# Reviewing a nanobody against a DUF3846 domain-containing protein

The target is a DUF3846 domain-containing protein, or possibly one domain of it: MAEIIKTDGTRQPVQPANGTDFKLEEMQAIVGGDIELVFLNDTEIMVVNEEGKVHGLKHNPTATRIFKENHPSLSDYIVGDVLVCKEEQIK

The starting binder is a nanobody (VHH): DVQLVESGGGLVQPGGSLRLSCAASGDRVHRLTYGWYRQAPGKQRELVATITFLGSTKYADSVKGRFTISRDNAKNTVYLQMNSLRPEDTAVYYCNAIRRLGGEYYYEYWGQGTLVTVSS

A model of the two together, with the target as the first chain:
Amino acid sequence: MAEIIKTDGTRQPVQPANGTDFKLEEMQAIVGGDIELVFLNDTEIMVVNEEGKVHGLKHNPTATRIFKENHPSLSDYIVGDVLVCKEEQIK
Amino acid sequence: DVQLVESGGGLVQPGGSLRLSCAASGDRVHRLTYGWYRQAPGKQRELVATITFLGSTKYADSVKGRFTISRDNAKNTVYLQMNSLRPEDTAVYYCNAIRRLGGEYYYEYWGQGTLVTVSS
């Protein structure tokens, strides 16, 4: 199940418009700009704004928690609204 | 987990052409962003070209209009077409790939390099 995770903590279920995979325009609309892929684990990817920190996007505590659960030794954080989905849902 | 193998280097005359290949193998290599770097003797390694997993490309000013980076995701291979070669293009060319983990953290993968010599 894919989800939009907003900076306010909202987790919004979402499906690709074509039923199978998210297109670039869909992902860009969610994150508000150009995208970057963050590998969470063997099956899941987080799509983030490539320039989110440069543009001063708000910290995303829920996305950061998910990131740290998958990479507990890293001390980074996530900003902006993000998409969490399965690797196969991006072509 | 990711291996990169470059090929296609060699000796070429000024004005000539070469095509370098970088065969990628390993986990989810079609999602990686790739680059070609080069290092001439006594110089720092410099970026030549990059190609994102979506196919967006960037080039160093010194090679714009002469070099083209491309990728074939069916073969998991990245190419560097080098035209109008000059003696200053002589270097060991390295294939690079990155896997982002989040923000500023990423794994980098490097090939062993392929030598390009441009000389008469």

The site includes the target's I35–F39 strand, nearby strand residues I45 and V48, helical residues L24, M27, K53 and E87, the loop around D76, and I90 and K91 at the C-terminus. Numbering runs sequentially along each chain and follows no antibody scheme. Every structure and outcome here is computed, so the effects are plausible predictions that no experiment has checked. The model cannot place the starting binder on the target with confidence.

## 1. T33V

Introduced into the binder's CDR1, T33V gives a lower predicted affinity. Valine replaces threonine's hydroxyl with a methyl group, but neither version docks reliably, so contacts offer no explanation. The starting sequence remains the best design so far.

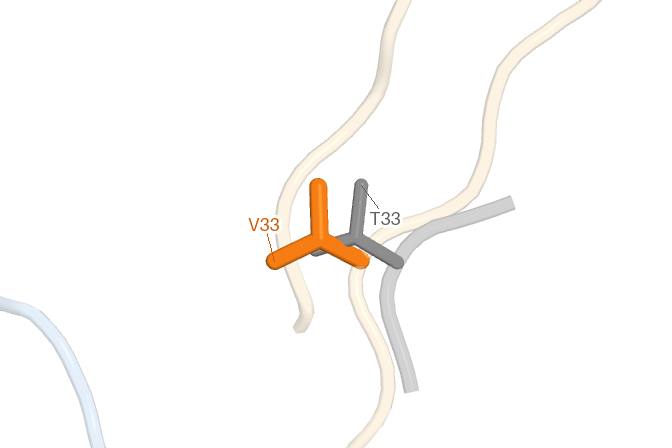
T33V, with no target residue near enough to draw; close-ups show old side chains in gray, new ones in orange and target residues in blue. Each close-up shows one of several predicted models, with close polar atoms joined by dashes; only those that persist from model to model count as bonds in the text.

## 2. L101K and Y105N

With the starting sequence as the baseline, L101K and Y105N lower predicted affinity. Both make large hydrophobic positions in CDR3 polar. That may remove useful packing surface, but the binding mode is still unresolved. Neither swap is kept.

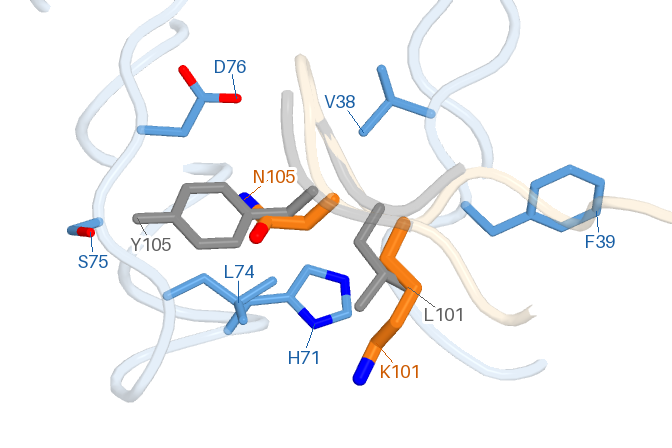
L101K and Y105N with target V38, F39, H71, L74, S75 and D76.

## 3. R28N, R99L and G103S

The model says R28N, R99L and G103S leave binding about the same. CDR1 and CDR3 each lose a positive charge, and CDR3 gains a small hydroxyl side chain. With no dependable pose on either side, this says little about what those positions tolerate. The starting sequence stays.

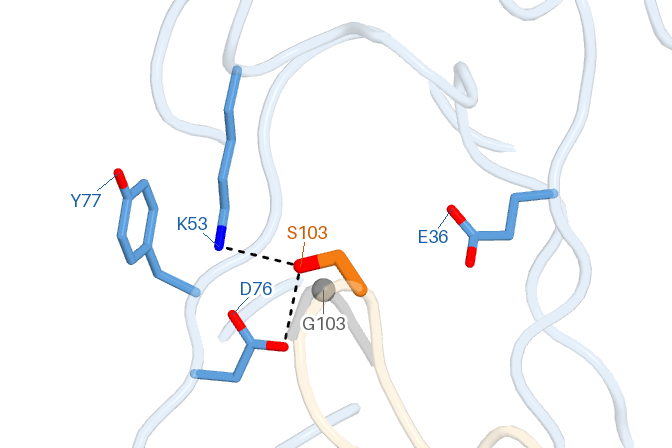
G103S with target E36, K53, D76 and Y77.

## 4. L101I

The L101I swap compromises predicted affinity. It keeps the size and hydrophobicity of this CDR3 side chain while moving its branch closer to the backbone. Shape may matter here, though there are no trustworthy contacts to consult. The binder keeps L101.

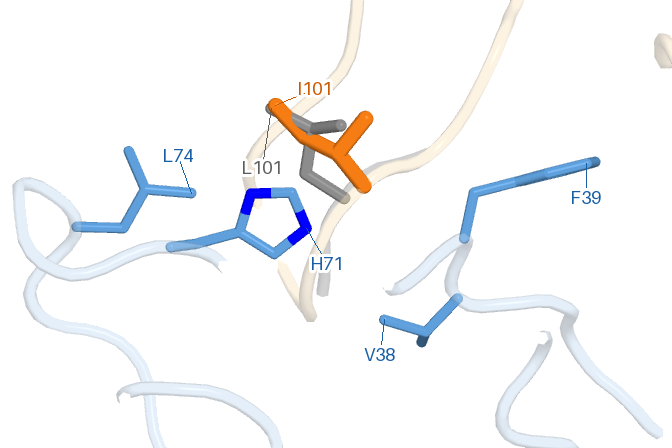
L101I with target V38, F39, H71 and L74.

## 5. F53H, L54M and G103L

Together, F53H, L54M and G103L improve predicted affinity, and the binder settles into a well-defined pose. In CDR2, H53 rests on target L37 and hydrogen bonds to the backbone of target K91, while M54 lies against target L24, M27 and I35. In CDR3, L103 meets target V48, K53 and I78, and its backbone hydrogen bonds to target D76.

Leucine supplies hydrophobic surface that glycine lacks, and flexible methionine can adapt to an uneven patch. Anchoring both loops may be what fixes the pose, but no single swap can claim the credit. All three carry forward.

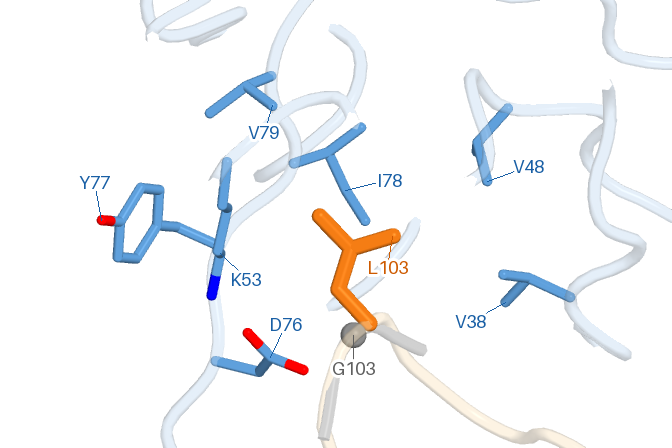
G103L with target V38, V48, K53, D76, Y77, I78 and V79.

## 6. L32P, R99Q and G102Y

Against the best design so far, L32P, R99Q and G102Y sharply lower predicted affinity, and the pose becomes uncertain. Binder L32 and R99 both lean on target F39, while G102 only grazes target V38, F67 and D76. Proline may distort CDR1, glutamine may cover the aromatic ring less well, and tyrosine may not fit where glycine sits. All three are dropped.

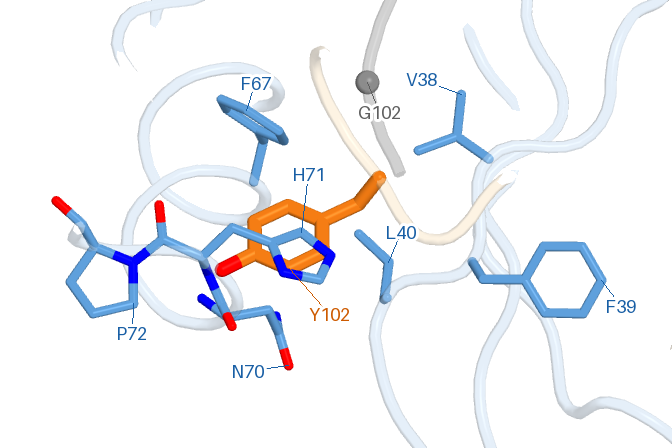
G102Y, laid onto the earlier design's pose, with target V38, F39, L40, F67, N70, H71 and P72.

## 7. R31V, R99H and Y105A

The model says R31V, R99H and Y105A greatly weaken the interface, leaving no reliable placement. Binder R31 lies along target L37, F39, E87 and I90, forms a salt bridge with E87, and hydrogen bonds to the backbone of E87, I90 and K91. Binder R99 touches target F39, and Y105 covers target L74, S75 and D76. Every replacement is shorter, so lost reach is a plausible shared cause. None is kept.

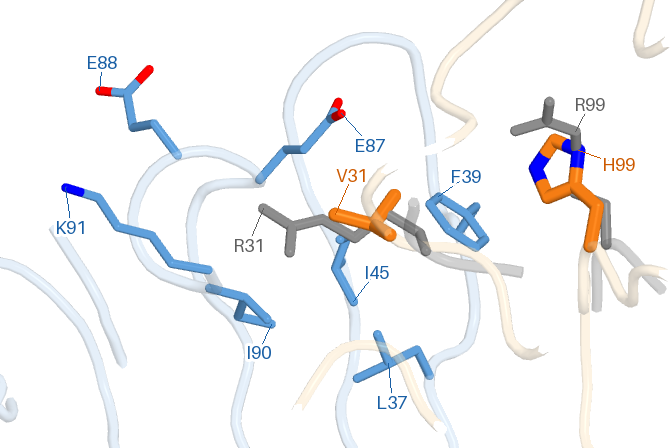
R31V and R99H with target L37, F39, I45, E87, E88, I90 and K91.

## 8. H53F, R99D and L103G

The swaps H53F, R99D and L103G severely compromise predicted affinity, and the model no longer finds a convincing pose. Two are reversions: phenylalanine cannot make H53's hydrogen bond to target K91, and glycine cannot fill L103's place against target V48, K53 and I78. D99 also brings a negative charge toward target F39 on an acidic protein. Any of these could contribute, and the design is set aside.

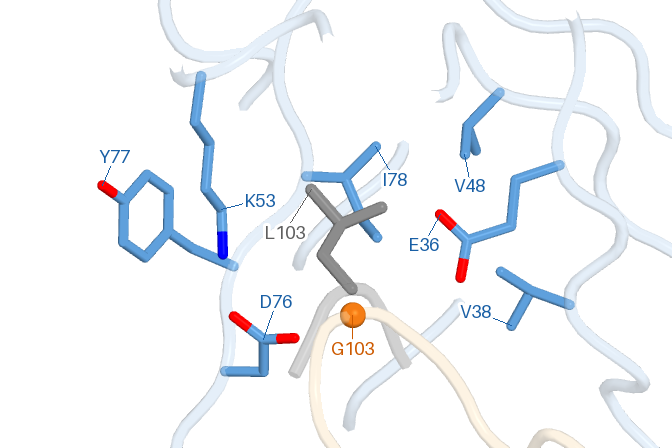
L103G with target E36, V38, V48, K53, D76, Y77 and I78.

## 9. R31S and Y105V

Introduced together, R31S and Y105V give a reduced predicted affinity, though the binder stays docked. S31 still touches target F39 and hydrogen bonds to target E87, but loses arginine's salt bridge, its bonds to the target backbone and its packing on L37 and I90. V105 keeps target L74 and D76, adding a backbone hydrogen bond to D76, but gives up S75. Binder H30 also gains a hydrogen bond to target E87. The new bonds apparently do not repay the losses, so both swaps are dropped.

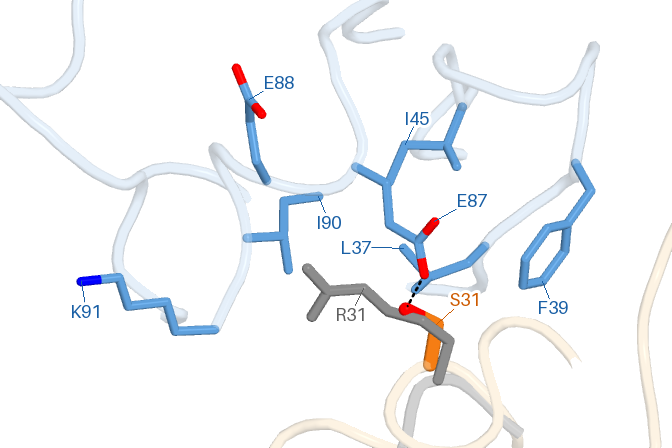
R31S with target L37, F39, I45, E87, E88, I90 and K91.

## 10. T33V and H53P

With the best design so far as the baseline, T33V and H53P raise predicted affinity. T33 only brushes target E36, and V33 makes no lasting contact. P53 stays against target L37 without histidine's hydrogen bond to target K91, so that bond appears dispensable. CDR1 contacts also shift: R28 gains a hydrogen bond to the backbone of target D42, H30 gains one to target E87, and R31 leaves target L37.

Proline may stiffen CDR2 in a useful shape. T33V alone is unfavorable in the starting sequence, but its share in this background is unknown. Both swaps carry forward.

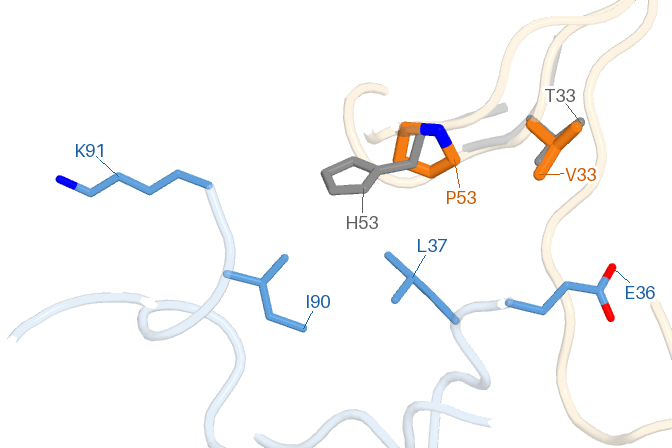
H53P and T33V with target E36, L37, I90 and K91.

## 11. R31W and Y105L

The model says R31W and Y105L weaken the interface drastically, and the docking becomes unreliable. Tryptophan cannot reproduce R31's salt bridge to target E87 and may be too bulky beside target F39 and I90. Leucine replaces a tyrosine that covers target L74, S75 and D76 and now hydrogen bonds to the S75 backbone. Neither swap is retained.

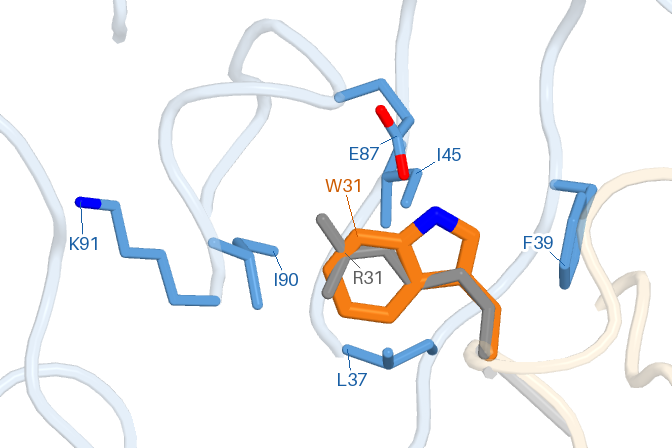
R31W, laid onto the earlier design's pose, with target L37, F39, I45, E87, I90 and K91.

## 12. R28T and M54L

The R28T and M54L swaps cut predicted affinity steeply, leaving the binder's position in doubt. Binder R28 stretches across target F39, D42 and E87 and hydrogen bonds to the backbone of N41 and D42, a span threonine is probably too short to cover. Branched leucine may also fit target L24, M27 and I35 less well than methionine. R28 and M54 stay.

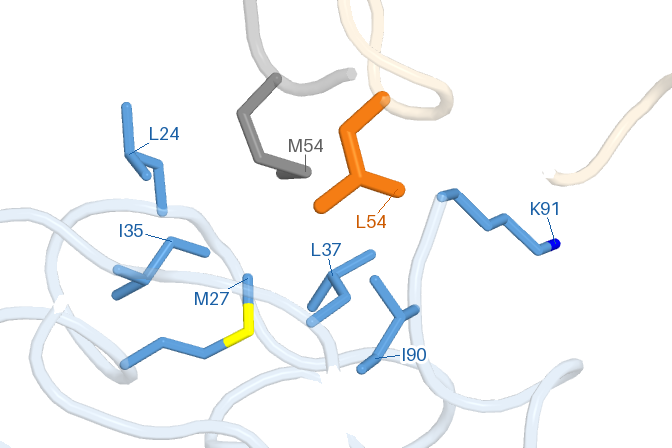
M54L with target L24, M27, I35, L37, I90 and K91.

## 13. R31L

Introduced on its own, R31L gives a greatly improved predicted affinity. Arginine's salt bridge with target E87 and its hydrogen bonds to the E87 and I90 backbone disappear, as does binder H30's bond to E87. Leucine keeps the packing on target F39 and I90 and adds L37 and I45.

These target residues form a hydrophobic pocket, and filling it seems worth more than the polar bonds at its rim. Hydrophobicity alone may not suffice, since the designs with V31 or W31 fare badly, albeit alongside other swaps. L31 carries forward.

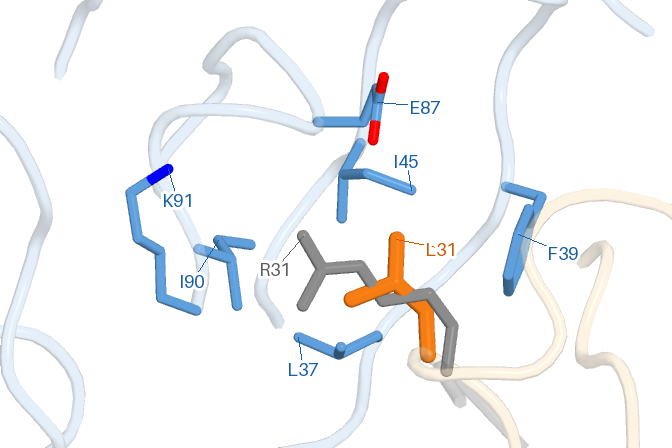
R31L with target L37, F39, I45, E87, I90 and K91.

## 14. G102I and E104K

Relative to the best design so far, G102I and E104K lower predicted affinity by a wide margin, with no settled pose. Isoleucine adds bulk where binder G102 skims target V38, F67 and D76. Binder E104 forms a salt bridge with target K53 and lies against target D76, to which its backbone hydrogen bonds. Lysine could relieve the like-charge pairing with D76, but would create another with K53. Crowding or charge reversal could explain the loss, and both swaps are dropped.

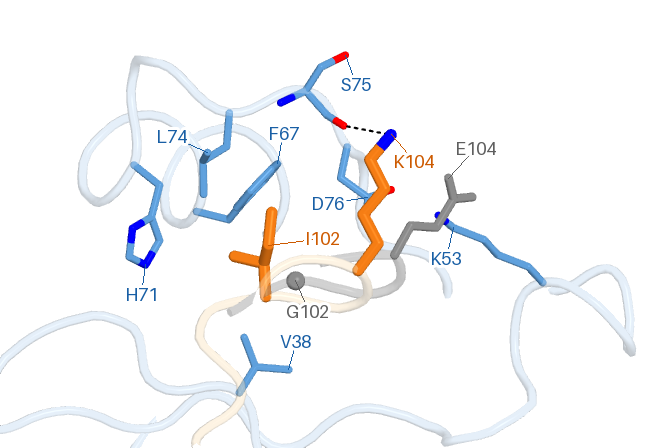
G102I and E104K with target V38, K53, F67, H71, L74, S75 and D76.

## 15. R100I

The model says R100I greatly weakens the interface. Isoleucine at this CDR3 position preserves the packing on target E36 and V38 and the backbone-to-backbone hydrogen bond with target F39. What goes is the salt bridge to target E36, along with binder E104's packing on target D76. Because this swap stands alone, it is good evidence that the charge pair matters. Unlike L31, I100 finds no new hydrophobic partners in exchange. R100 stays.

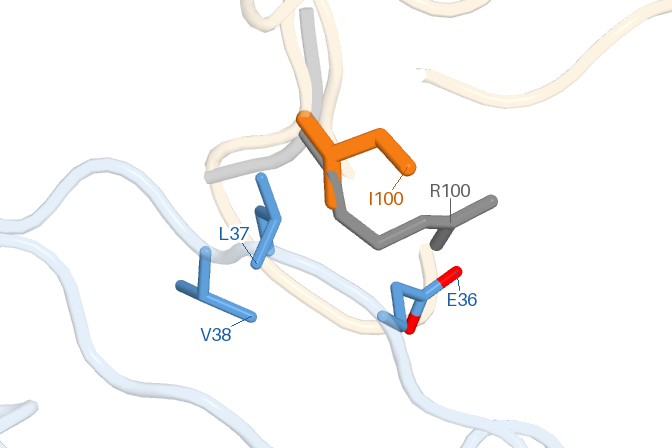
R100I with target E36, L37 and V38.

## 16. R28M, M54F and L103K

The swaps R28M, M54F and L103K heavily compromise predicted affinity. M28 keeps the packing on target F39, D42 and E87 but loses the hydrogen bonds to the N41 and D42 backbone. F54 extends methionine's current contacts, target L24 and M27, to I35, L37 and I90. K103 retains its backbone bond to target D76 but leaves V48, K53 and I78, possibly repelled by K53.

The salt bridges from binder K58 to target E50 and binder E104 to target K53 also break, and binder R100 leaves target V38. The wider CDR2 packing and new hydrogen bonds from binder H30 and Y105 do not appear to compensate. Nothing carries forward.

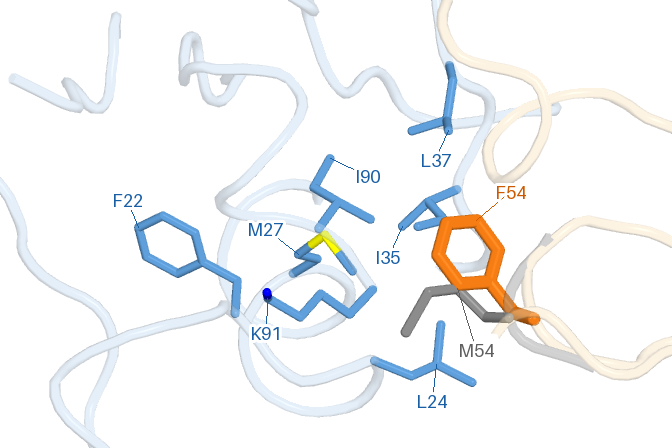
M54F with target F22, L24, M27, I35, L37, I90 and K91.

## 17. L31V, S56G and E104K

Combined in the binder, L31V, S56G and E104K give a much lower predicted affinity and an ill-defined pose. Valine probably reaches less deeply than leucine among target L37, F39, I45 and I90. S56 only just meets target L24, so glycine sacrifices little contact but may loosen CDR2. K104 again removes the acidic partner of target K53. All three are discarded.

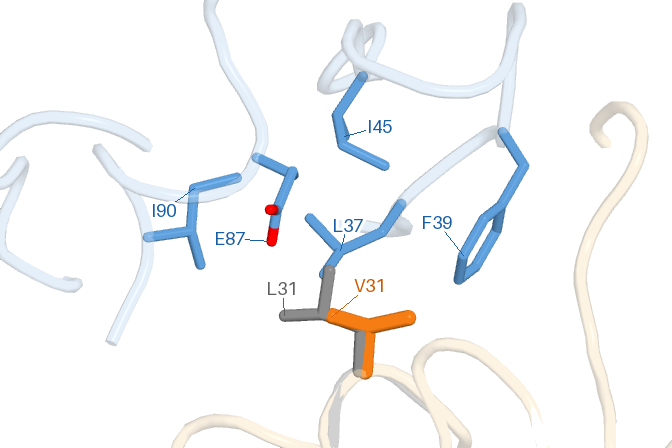
L31V, laid onto the earlier design's pose, with target L37, F39, I45, E87 and I90.

## 18. R28L, L31Y and L103Y

Measured against the best design so far within the model, R28L, L31Y and L103Y lower predicted affinity substantially. L28 keeps arginine's packing but loses its hydrogen bonds to target N41 and D42. Y31 hydrogen bonds to target E87 and I90 while abandoning L37 and I45, much like the earlier arginine. Y103 keeps leucine's contacts, adds packing on target D76 and hydrogen bonds to the backbone of target V79.

Binder E104 meanwhile loses its salt bridge to target K53, and binder R100 leaves target V38. The bulky rings may gain bonds at the cost of the surrounding fit. None of the swaps is kept.

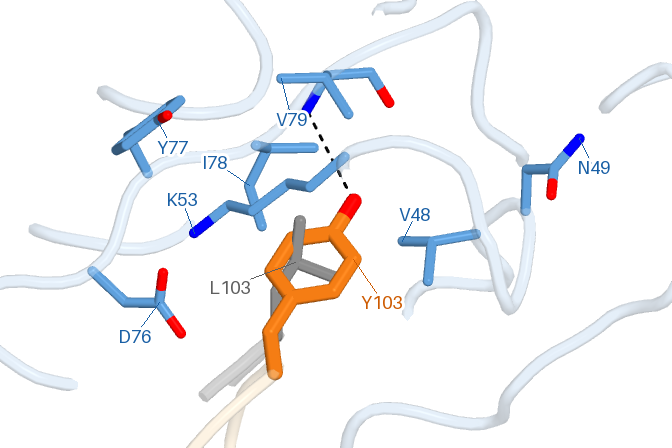
L103Y with target V48, N49, K53, D76, Y77, I78 and V79.

## 19. L32I and M54V

The model says L32I and M54V weaken the interface severely. I32 still sits on target F39, V54 keeps target L24 and M27 and adds I35, and binder L31 gains contact with target E87. These contacts do not explain the drop. Both new side chains branch next to the backbone, which might strain the loops. Both swaps are dropped.

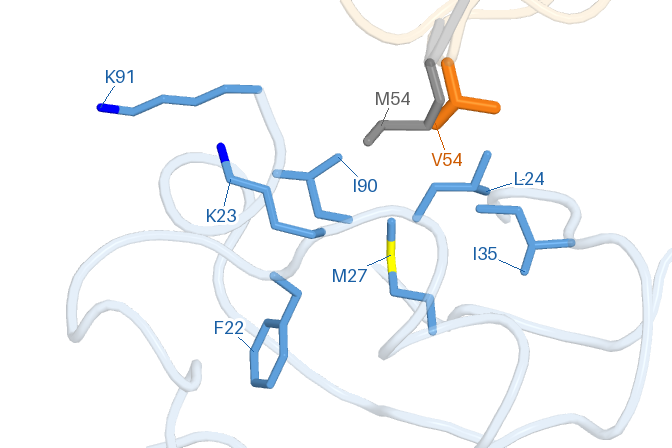
M54V with target F22, K23, L24, M27, I35, I90 and K91.

## What this target wants from a binder

The best design overall is design 13, which carries R31L, T33V, F53P, L54M and G103L. It has a confidently modelled interface and is predicted to bind far better than the start.

Its sequence is: DVQLVESGGGLVQPGGSLRLSCAASGDRVHLLVYGWYRQAPGKQRELVATITPMGSTKYADSVKGRFTISRDNAKNTVYLQMNSLRPEDTAVYYCNAIRRLGLEYYYEYWGQGTLVTVSS

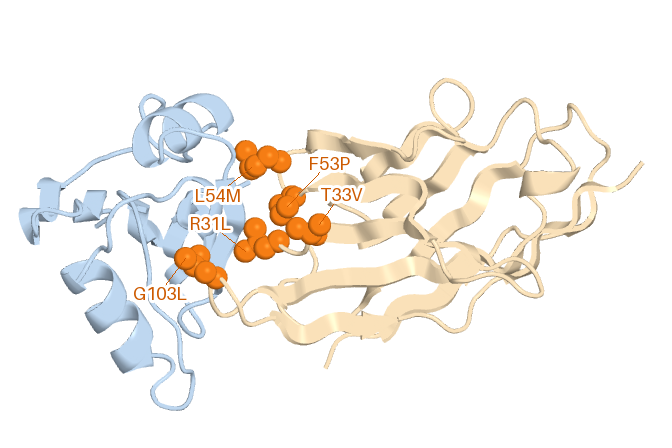
The whole final complex, with the target in pale blue, the binder in pale orange and side chains that differ from the start as orange spheres.

The predictions favor well-fitted hydrophobic side chains at three places. The clearest is binder L31, among target L37, F39, I45 and I90. The others, supported only by combined swaps, are binder M54 against target L24 and M27, and binder L103 against target V48, K53 and I78. Around these, binder L32 and R99 cover target F39, P53 rests on target L37, L101 meets target H71 and L74, and Y105 lies along target L74–D76.

The predictions also favor particular polar partners, above all binder R100 for target E36. Binder E104 pairs with target K53, binder K58 pairs with target E50, and binder R28 reaches the backbone of target N41 and D42, though none of these is tested alone.

The modelled results argue against removing R100's charge and, more tentatively, against bulk at binder position 102, lysine at 103 or 104, and small or aromatic residues at 31. Extra contacts are no guarantee of better predicted binding: this target appears to reward side chains that fill its hydrophobic patches while leaving the salt bridges to E36, E50 and K53 in place.